User: The target is acyl-CoA thioesterase from Ignavibacteria.

Target sequence: MYKSKRKINFYDCDPAGILFYAKIYELCHSAYEEMIQSFDLKEDYWSNEDYIVPIIHSEATYHKPFVYNSFAVIELAVESISSSAFKLAYACKNENGNLCVEVKTTHVFVDKKTWKKKQIKDDVRAGLFHHINK

Starting minibinder: GIGPGDQILRIPISFDLARFLATHVAEFMRDLRRAAANDDPDVPAPIRAVARRLRAAGAAVARIDDDDVEGMPDDAGRYVLSFRLRPEVLRGN

In silico complex, binder last:
Amino acid sequence: MYKSKRKINFYDCDPAGILFYAKIYELCHSAYEEMIQSFDLKEDYWSNEDYIVPIIHSEATYHKPFVYNSFAVIELAVESISSSAFKLAYACKNENGNLCVEVKTTHVFVDKKTWKKKQIKDDVRAGLFHHINK
Amino acid sequence: GIGPGDQILRIPISFDLARFLATHVAEFMRDLRRAAANDDPDVPAPIRAVARRLRAAGAAVARIDDDDVEGMPDDAGRYVLSFRLRPEVLRGN
Repeated sequence: MYKSKRKINFYDCDPAGILFYAKIYELCHSAYEEMIQSFDLKEDYWSNEDYIVPIIHSEATYHKPFVYNSFAVIELAVESISSSAFKLAYACKNENGNLCVEVKTTHVFVDKKTWKKKQIKDDVRAGLFHHINK
Repeated sequence: GIGPGDQILRIPISFDLARFLATHVAEFMRDLRRAAANDDPDVPAPIRAVARRLRAAGAAVARIDDDDVEGMPDDAGRYVLSFRLRPEVLRGN
């Protein structure tokens, strides 16, 4: 499991002072970027000549709101890994430890030259496996 | 997602096999298919055991798509291989 903490800024919120629902994906993506950085990959995961890793599915379940000028604690786990795809699960908690939002995303390795699915690189797969437990 | 007619078979695996899979997926899938086809004694026993479980479930292992095999923790924190068995895998088509 990877853990990240992010401030909810005024600019992230709707007129009621509540985190705009779509902004949760930006907070989660920041945690995903931090986790990938922790793998210390030889290549630039986000910009290389071999592959891209698009998100092909996302879903969010909202239990409690986040309010401006508070903090989100994002607990990121790898839910599953297949040959070319992996699933991430985000438990987004407030400062009191209450579950506010659950996010799940599906990621697929795609070959840049052929635009077909390809195997997850071994070094990336090893890093993902480290976080497969909650 | 699970489609209509798909079946899910979850096979518990050791931590050592799970760690091996993290860096040797292509070798695992080749060995799994060999064990299912020939009961090949040169395939490591843990992989032969997975192949036997799949065959006992009626799966044509050669037809399993590599992306229909997922590694995940179970509720007890153990490792499982989850096999999505599509109708064509179960019917031998």

Advisor: The complexes are computed models, and every binding outcome is a prediction drawn from them, not a measurement.

User: What happens with tyrosine in place of Leu21 and aspartate in place of Glu70 on the binder?

Advisor: The pair is predicted to destabilize the complex, so the starting design remains the template. The swaps add an aromatic ring to helix 1 and shorten an acidic side chain on strand 2. Neither design is placed reliably on the target, so contacts cannot explain the result.

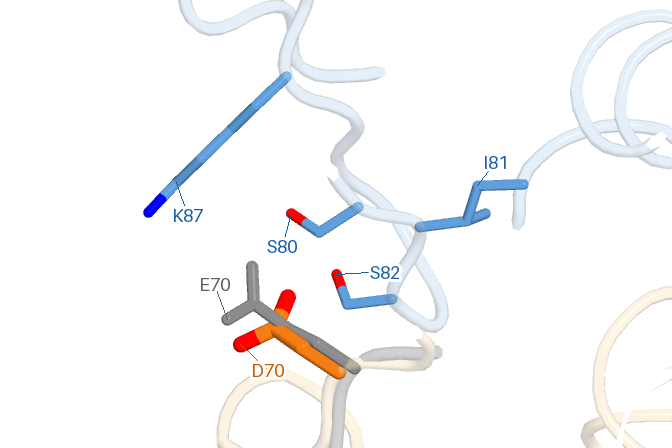
Aspartate in place of Glu70, with the old side chain gray, the new one orange, and target Ser80, Ile81, Ser82 and Lys87 blue. Each close-up shows one of several predicted models, with close polar atoms joined by dashes; a bond that most other predictions lack is treated as absent in the text.

User: What about serine in place of Tyr79?

Advisor: This variant is also predicted to destabilize the complex. Serine keeps a hydroxyl on strand 3 but gives up the large ring. With the binding position unsettled, no particular lost contact can be blamed.

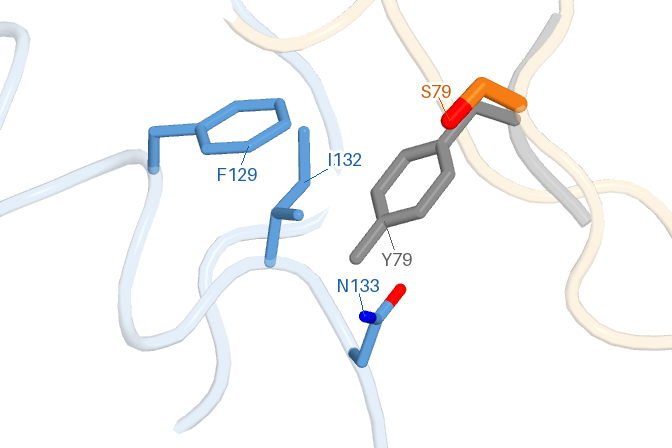
Serine in place of Tyr79, with target Phe129, Ile132 and Asn133.

User: And arginine in place of Tyr79?

Advisor: Destabilization is predicted again. There is no dependable pose, but since both a small polar residue and a long charged one fall short, this position may prefer an aromatic ring.

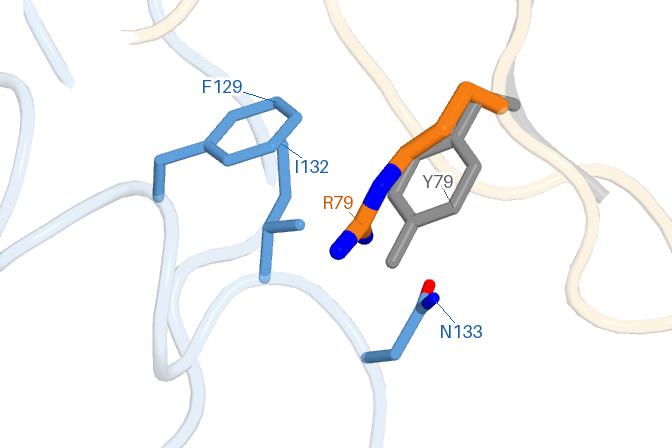
Arginine in place of Tyr79, with target Phe129, Ile132 and Asn133.

User: How about tryptophan in place of Leu21 with tyrosine in place of Glu70?

Advisor: Together they are predicted to destabilize the complex. Both add bulk, and one removes a negative charge. Their effects cannot be separated, and how the binder sits remains unclear.

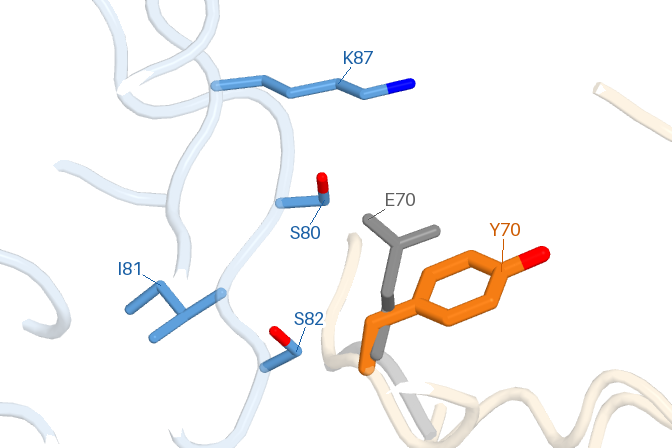
Tyrosine in place of Glu70, with target Ser80, Ile81, Ser82 and Lys87.

User: What does serine in place of Ala26 do?

Advisor: Predicted stability is essentially unchanged. The new hydroxyl on helix 2 forms a hydrogen bond with target Gln119, whereas the alanine has no trustworthy pose for comparison. The bond brings no evident advantage, and the template keeps alanine.

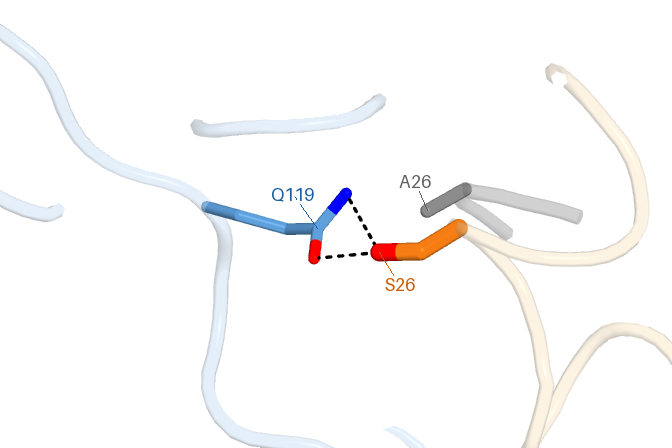
Serine in place of Ala26, with target Gln119.

User: What about lysine in place of Thr23 and tryptophan in place of Glu70?

Advisor: This combination is predicted to destabilize the complex. Helix 1 gains a positive charge while strand 2 trades an acid for a large ring, but the docking is too uncertain to say why that hurts.

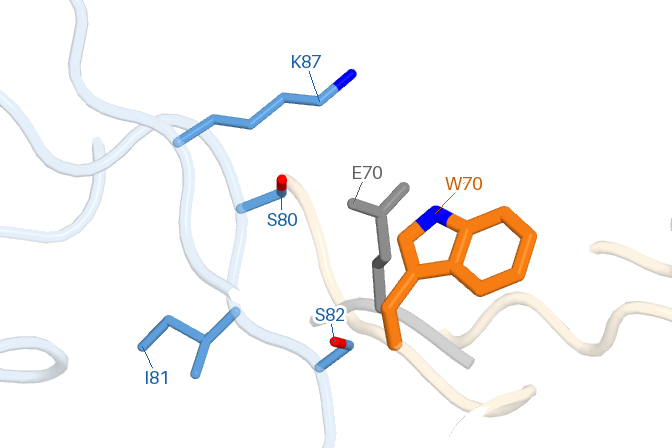
Tryptophan in place of Glu70, with target Ser80, Ile81, Ser82 and Lys87.

User: And histidine in place of Asp66?

Advisor: The prediction is a destabilized complex. A binder loop loses a negative charge and gains a ring, with no reliable contacts before or after to interpret.

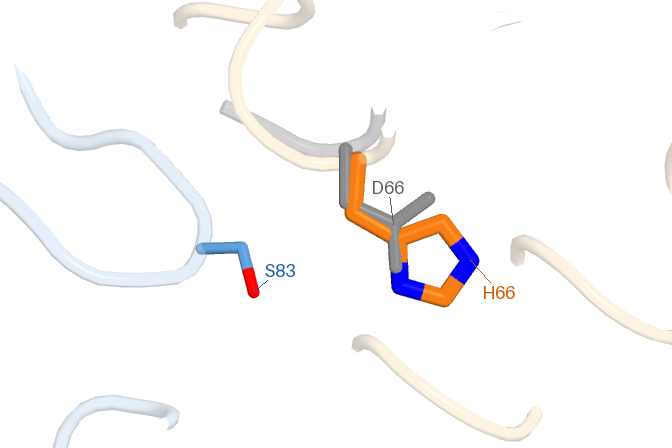
Histidine in place of Asp66, with target Ser83.

User: How does tyrosine in place of Ala18 fare alongside arginine in place of Asp67?

Advisor: The variant is predicted to destabilize the complex. It enlarges a helix 1 side chain and reverses a loop charge. Either could be responsible, and the binder's placement is unresolved.

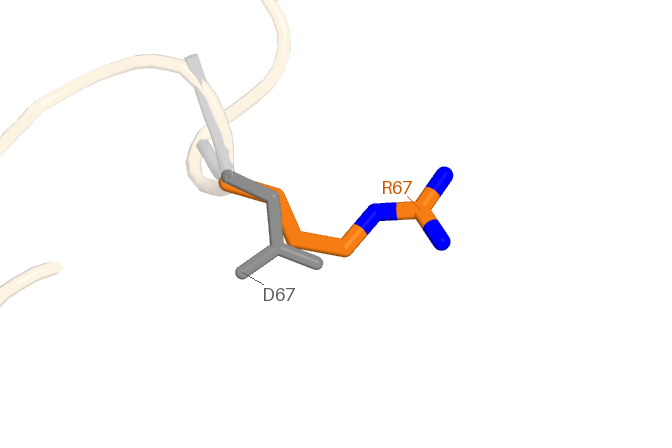
Arginine in place of Asp67, with the old binder laid onto the new pose and no target residue near enough to draw.

User: What about glutamine in place of Glu70?

Advisor: That swap is predicted to destabilize the complex, leaving the starting design as the template. Glutamine is about the size of glutamate but neutral, which suggests the charge matters, although neither model is firm enough to identify a partner.

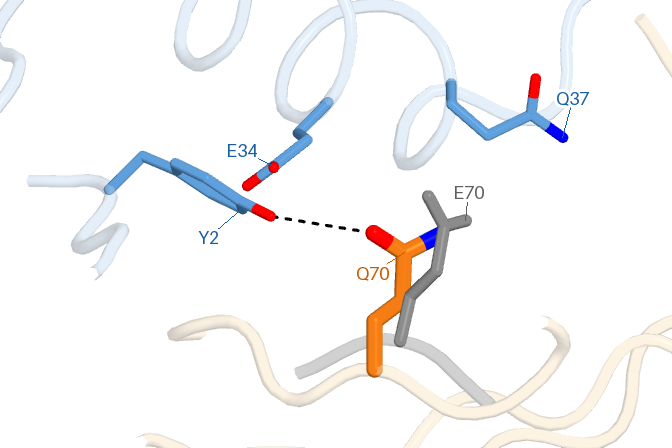
Glutamine in place of Glu70, with the old binder laid onto the new pose, and target Tyr2, Glu34 and Gln37.

User: And leucine in place of Pro73?

Advisor: Leucine is predicted to stabilize the complex, and this variant becomes the template. The binder now has a well-defined position, with Leu73 on strand 2 resting against target Asn133. Proline restricts the backbone and lacks an amide hydrogen, so replacing it may help the strand settle as well as adding packing.

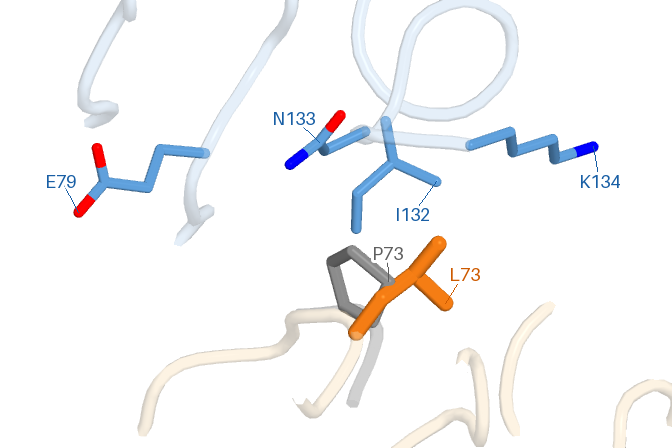
Leucine in place of Pro73, with target Glu79, Ile132, Asn133 and Lys134.

User: What does methionine in place of Val25 do?

Advisor: It makes no appreciable difference to predicted stability, so valine stays. On helix 2, valine touches target Gln119 and Arg125, while methionine touches only Arg125. A longer nonpolar side chain seems to offer little among these polar neighbors.

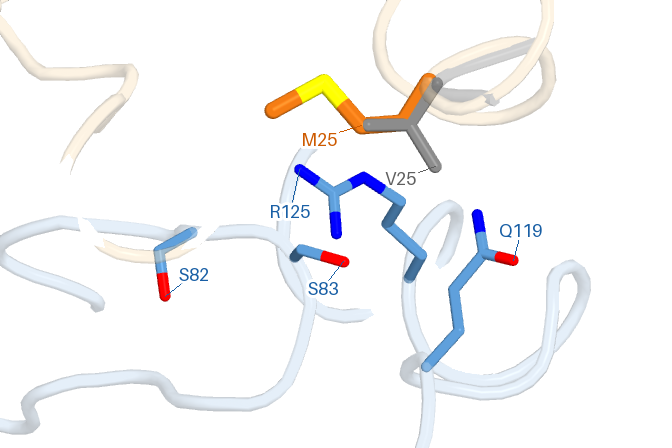
Methionine in place of Val25, with target Ser82, Ser83, Gln119 and Arg125.

User: And asparagine in place of Val25?

Advisor: This swap is predicted to stabilize the complex greatly, and it joins Leu73 in the template. Asparagine gives up valine's packing against target Gln119 but stays against Arg125 and adds a hydrogen bond to it. Elsewhere, binder Asp67 gains packing with target Ser82. A compact amide, able to donate and accept hydrogen bonds, probably suits this polar patch better than a nonpolar group.

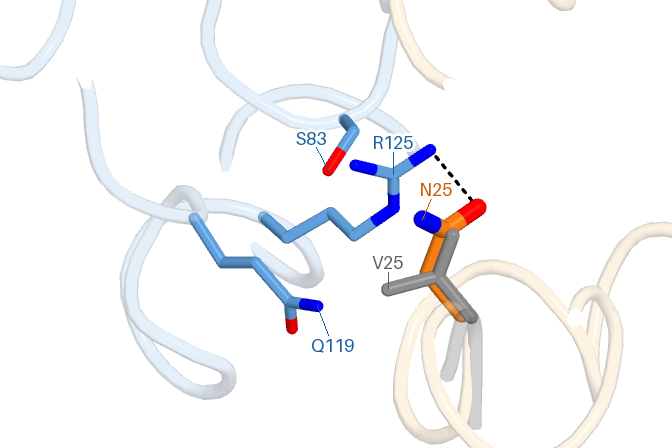
Asparagine in place of Val25, with target Ser83, Gln119 and Arg125.

User: What about histidine in place of Asn25?

Advisor: Histidine is predicted to destabilize the complex, so asparagine is retained. The ring lies against target Ser82, Ser83 and Arg125, but the hydrogen bond to Arg125 disappears, and binder Tyr79 loses its packing with target Ile132. Polarity alone appears insufficient here; size and bonding geometry likely matter too.

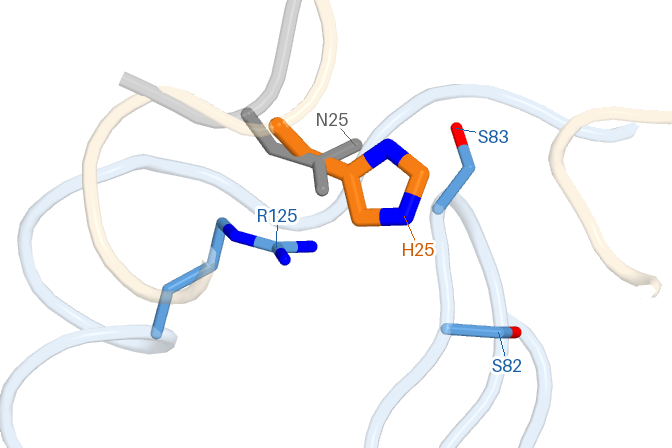
Histidine in place of Asn25, with target Ser82, Ser83 and Arg125.

User: How about proline in place of Asp66 with aspartate in place of Glu70?

Advisor: A large destabilization is predicted. Binder position 66 only grazes target Ser82 and Ser83 either way. Glu70, however, packs against and hydrogen-bonds to target Ser80 and forms a salt bridge with Lys87, while the shorter aspartate merely brushes Ser80, Ile81 and Ser82. Binder Asn25 also loses its bond to target Arg125, and binder Asp67 its packing with Ser82. Lost reach at position 70 is a plausible cause, though proline could also distort the loop.

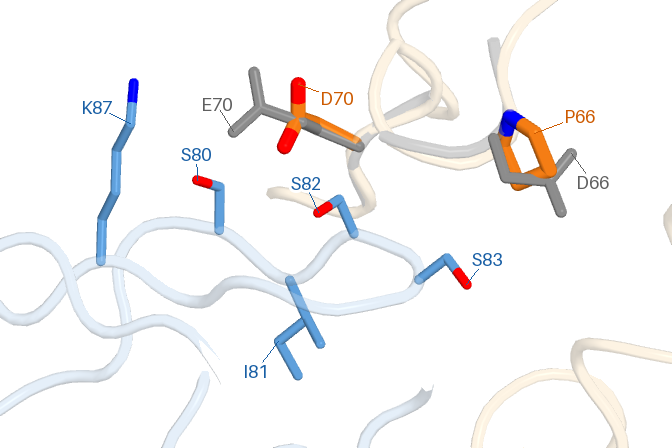
Aspartate in place of Glu70 and proline in place of Asp66, with target Ser80, Ile81, Ser82, Ser83 and Lys87.

User: What happens with glutamine in place of Ala22?

Advisor: It is predicted to destabilize the complex severely. Both residues sit against target Phe129 from helix 1, and packing even appears between binder Thr23 and target Asp122, and between binder Leu73 and target Ile132. The contacts do not explain the drop, though a larger polar group may fit poorly against the phenyl ring.

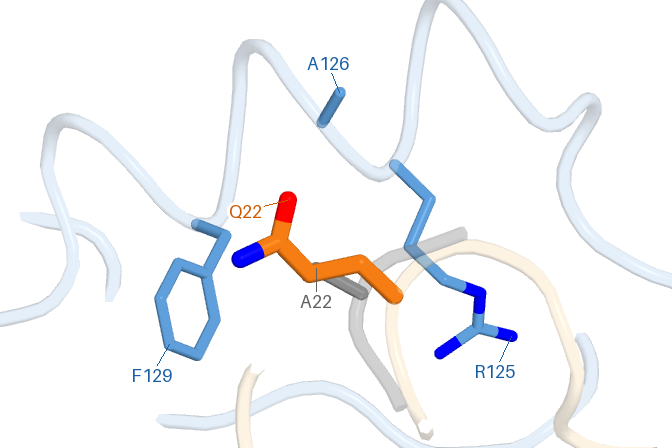
Glutamine in place of Ala22, with target Arg125, Ala126 and Phe129.

User: And serine in place of Asp67?

Advisor: The complex is predicted to be strongly destabilized, so aspartate stays. From its loop, Asp67 nestles against target Ser82 and Ser84 and hydrogen-bonds to both, bonds to the backbone of Ser83 and Ser84, and forms a salt bridge with Lys117. With serine, the binder no longer docks convincingly. The carboxylate probably anchors it in a way that a neutral hydroxyl cannot.

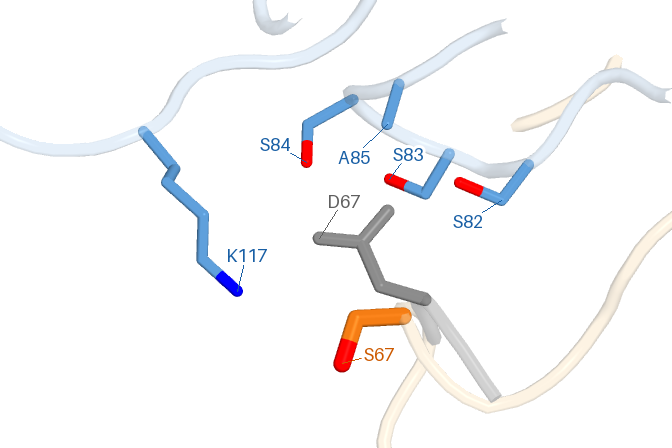
Serine in place of Asp67, with target Ser82, Ser83, Ser84, Ala85 and Lys117.

User: What about histidine in place of Leu21 and valine in place of Gly71?

Advisor: The pair is predicted to stabilize the complex, and both swaps enter the template. Binder position 21 keeps its backbone hydrogen bond to target Arg125. On strand 2, valine preserves glycine's backbone pairing with target Ile81 and adds packing against Ile81 and Ile132. Binder Thr23 now meets target Ala126, while binder Asn25 trades its bond to Arg125 for a bond and packing with target Ser83. Valine suits strands and nonpolar neighbors, which could explain the gain, but neither swap is tested alone.

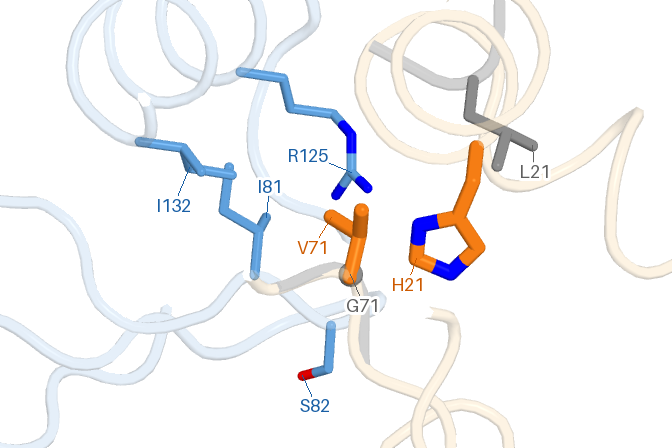
Valine in place of Gly71 and histidine in place of Leu21, with target Ile81, Ser82, Arg125 and Ile132.

User: How does valine in place of Arg19 fare?

Advisor: Destabilization is the predicted result, so arginine remains. Either side chain contacts target Phe129 from helix 1, but with valine, binder Thr23 loses its packing against target Ala126. Valine is less comfortable in helices and may shift this one.

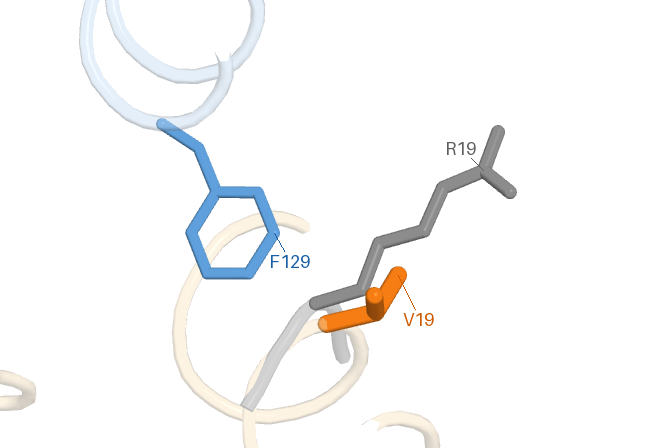
Valine in place of Arg19, with target Phe129.

User: And glutamate in place of Phe15?

Advisor: Predicted stability stays about level, and the template is kept. Phenylalanine on helix 1 leans against target Phe129, which glutamate scarcely reaches. That ring contact therefore seems dispensable.

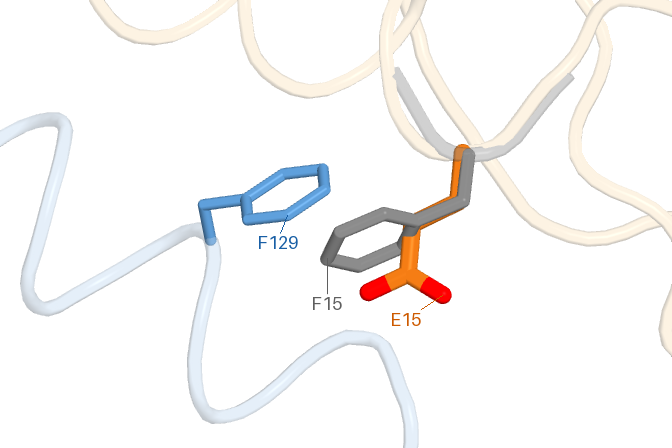
Glutamate in place of Phe15, with target Phe129.

User: Which design comes out best overall?

Advisor: It is the template carrying histidine in place of Leu21, asparagine in place of Val25, valine in place of Gly71 and leucine in place of Pro73. Together these are predicted to stabilize the complex greatly relative to the start, and the interface is modeled with confidence.

Final sequence: GIGPGDQILRIPISFDLARFHATHNAEFMRDLRRAAANDDPDVPAPIRAVARRLRAAGAAVARIDDDDVEVMLDDAGRYVLSFRLRPEVLRGN

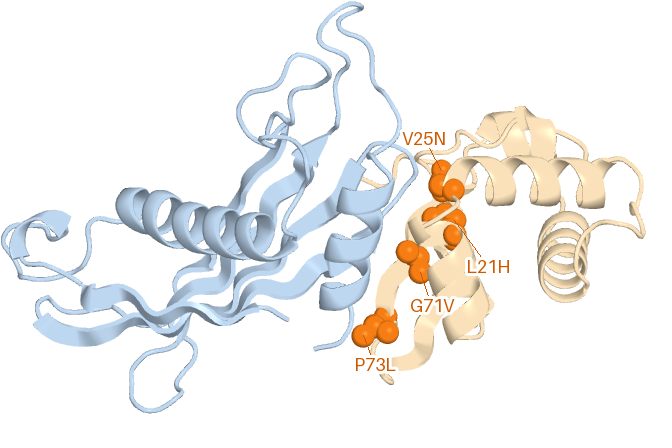
The whole final complex, with the target pale blue, the binder pale orange and the side chains that differ from the start as orange spheres.

User: What does this target want from a binder?

Advisor: The predictions favor acidic residues facing the target's serines and lysines: aspartate at binder position 67 for the Ser82 to Ser84 loop and Lys117, and glutamate at 70 for Ser80 and Lys87. At 25 they favor compact, polar asparagine, which in the final model hydrogen-bonds to target Ser83 and Gln119 and rests against Arg125.

Packing supplies much of the remainder. The favored binder has valine at 71, pairing with the backbone of target Ile81 and contacting Ile81 and Ile132, although its benefit is seen only alongside His21. Leucine at 73 meets target Asn133, and tyrosine at 79 lies against target Phe129 and Ile132. Helix 1 also covers Phe129, with small alanine preferred at 22 and arginine at 19, while position 15 appears more tolerant.

The predictions argue against removing the charge at 67 or 70, glutamine at 22, histidine or a nonpolar residue at 25, valine at 19, histidine at 66, proline at 73, and serine or arginine at 79. Shortening Glu70 or making it aromatic also looks unfavorable, though that evidence comes only from paired swaps.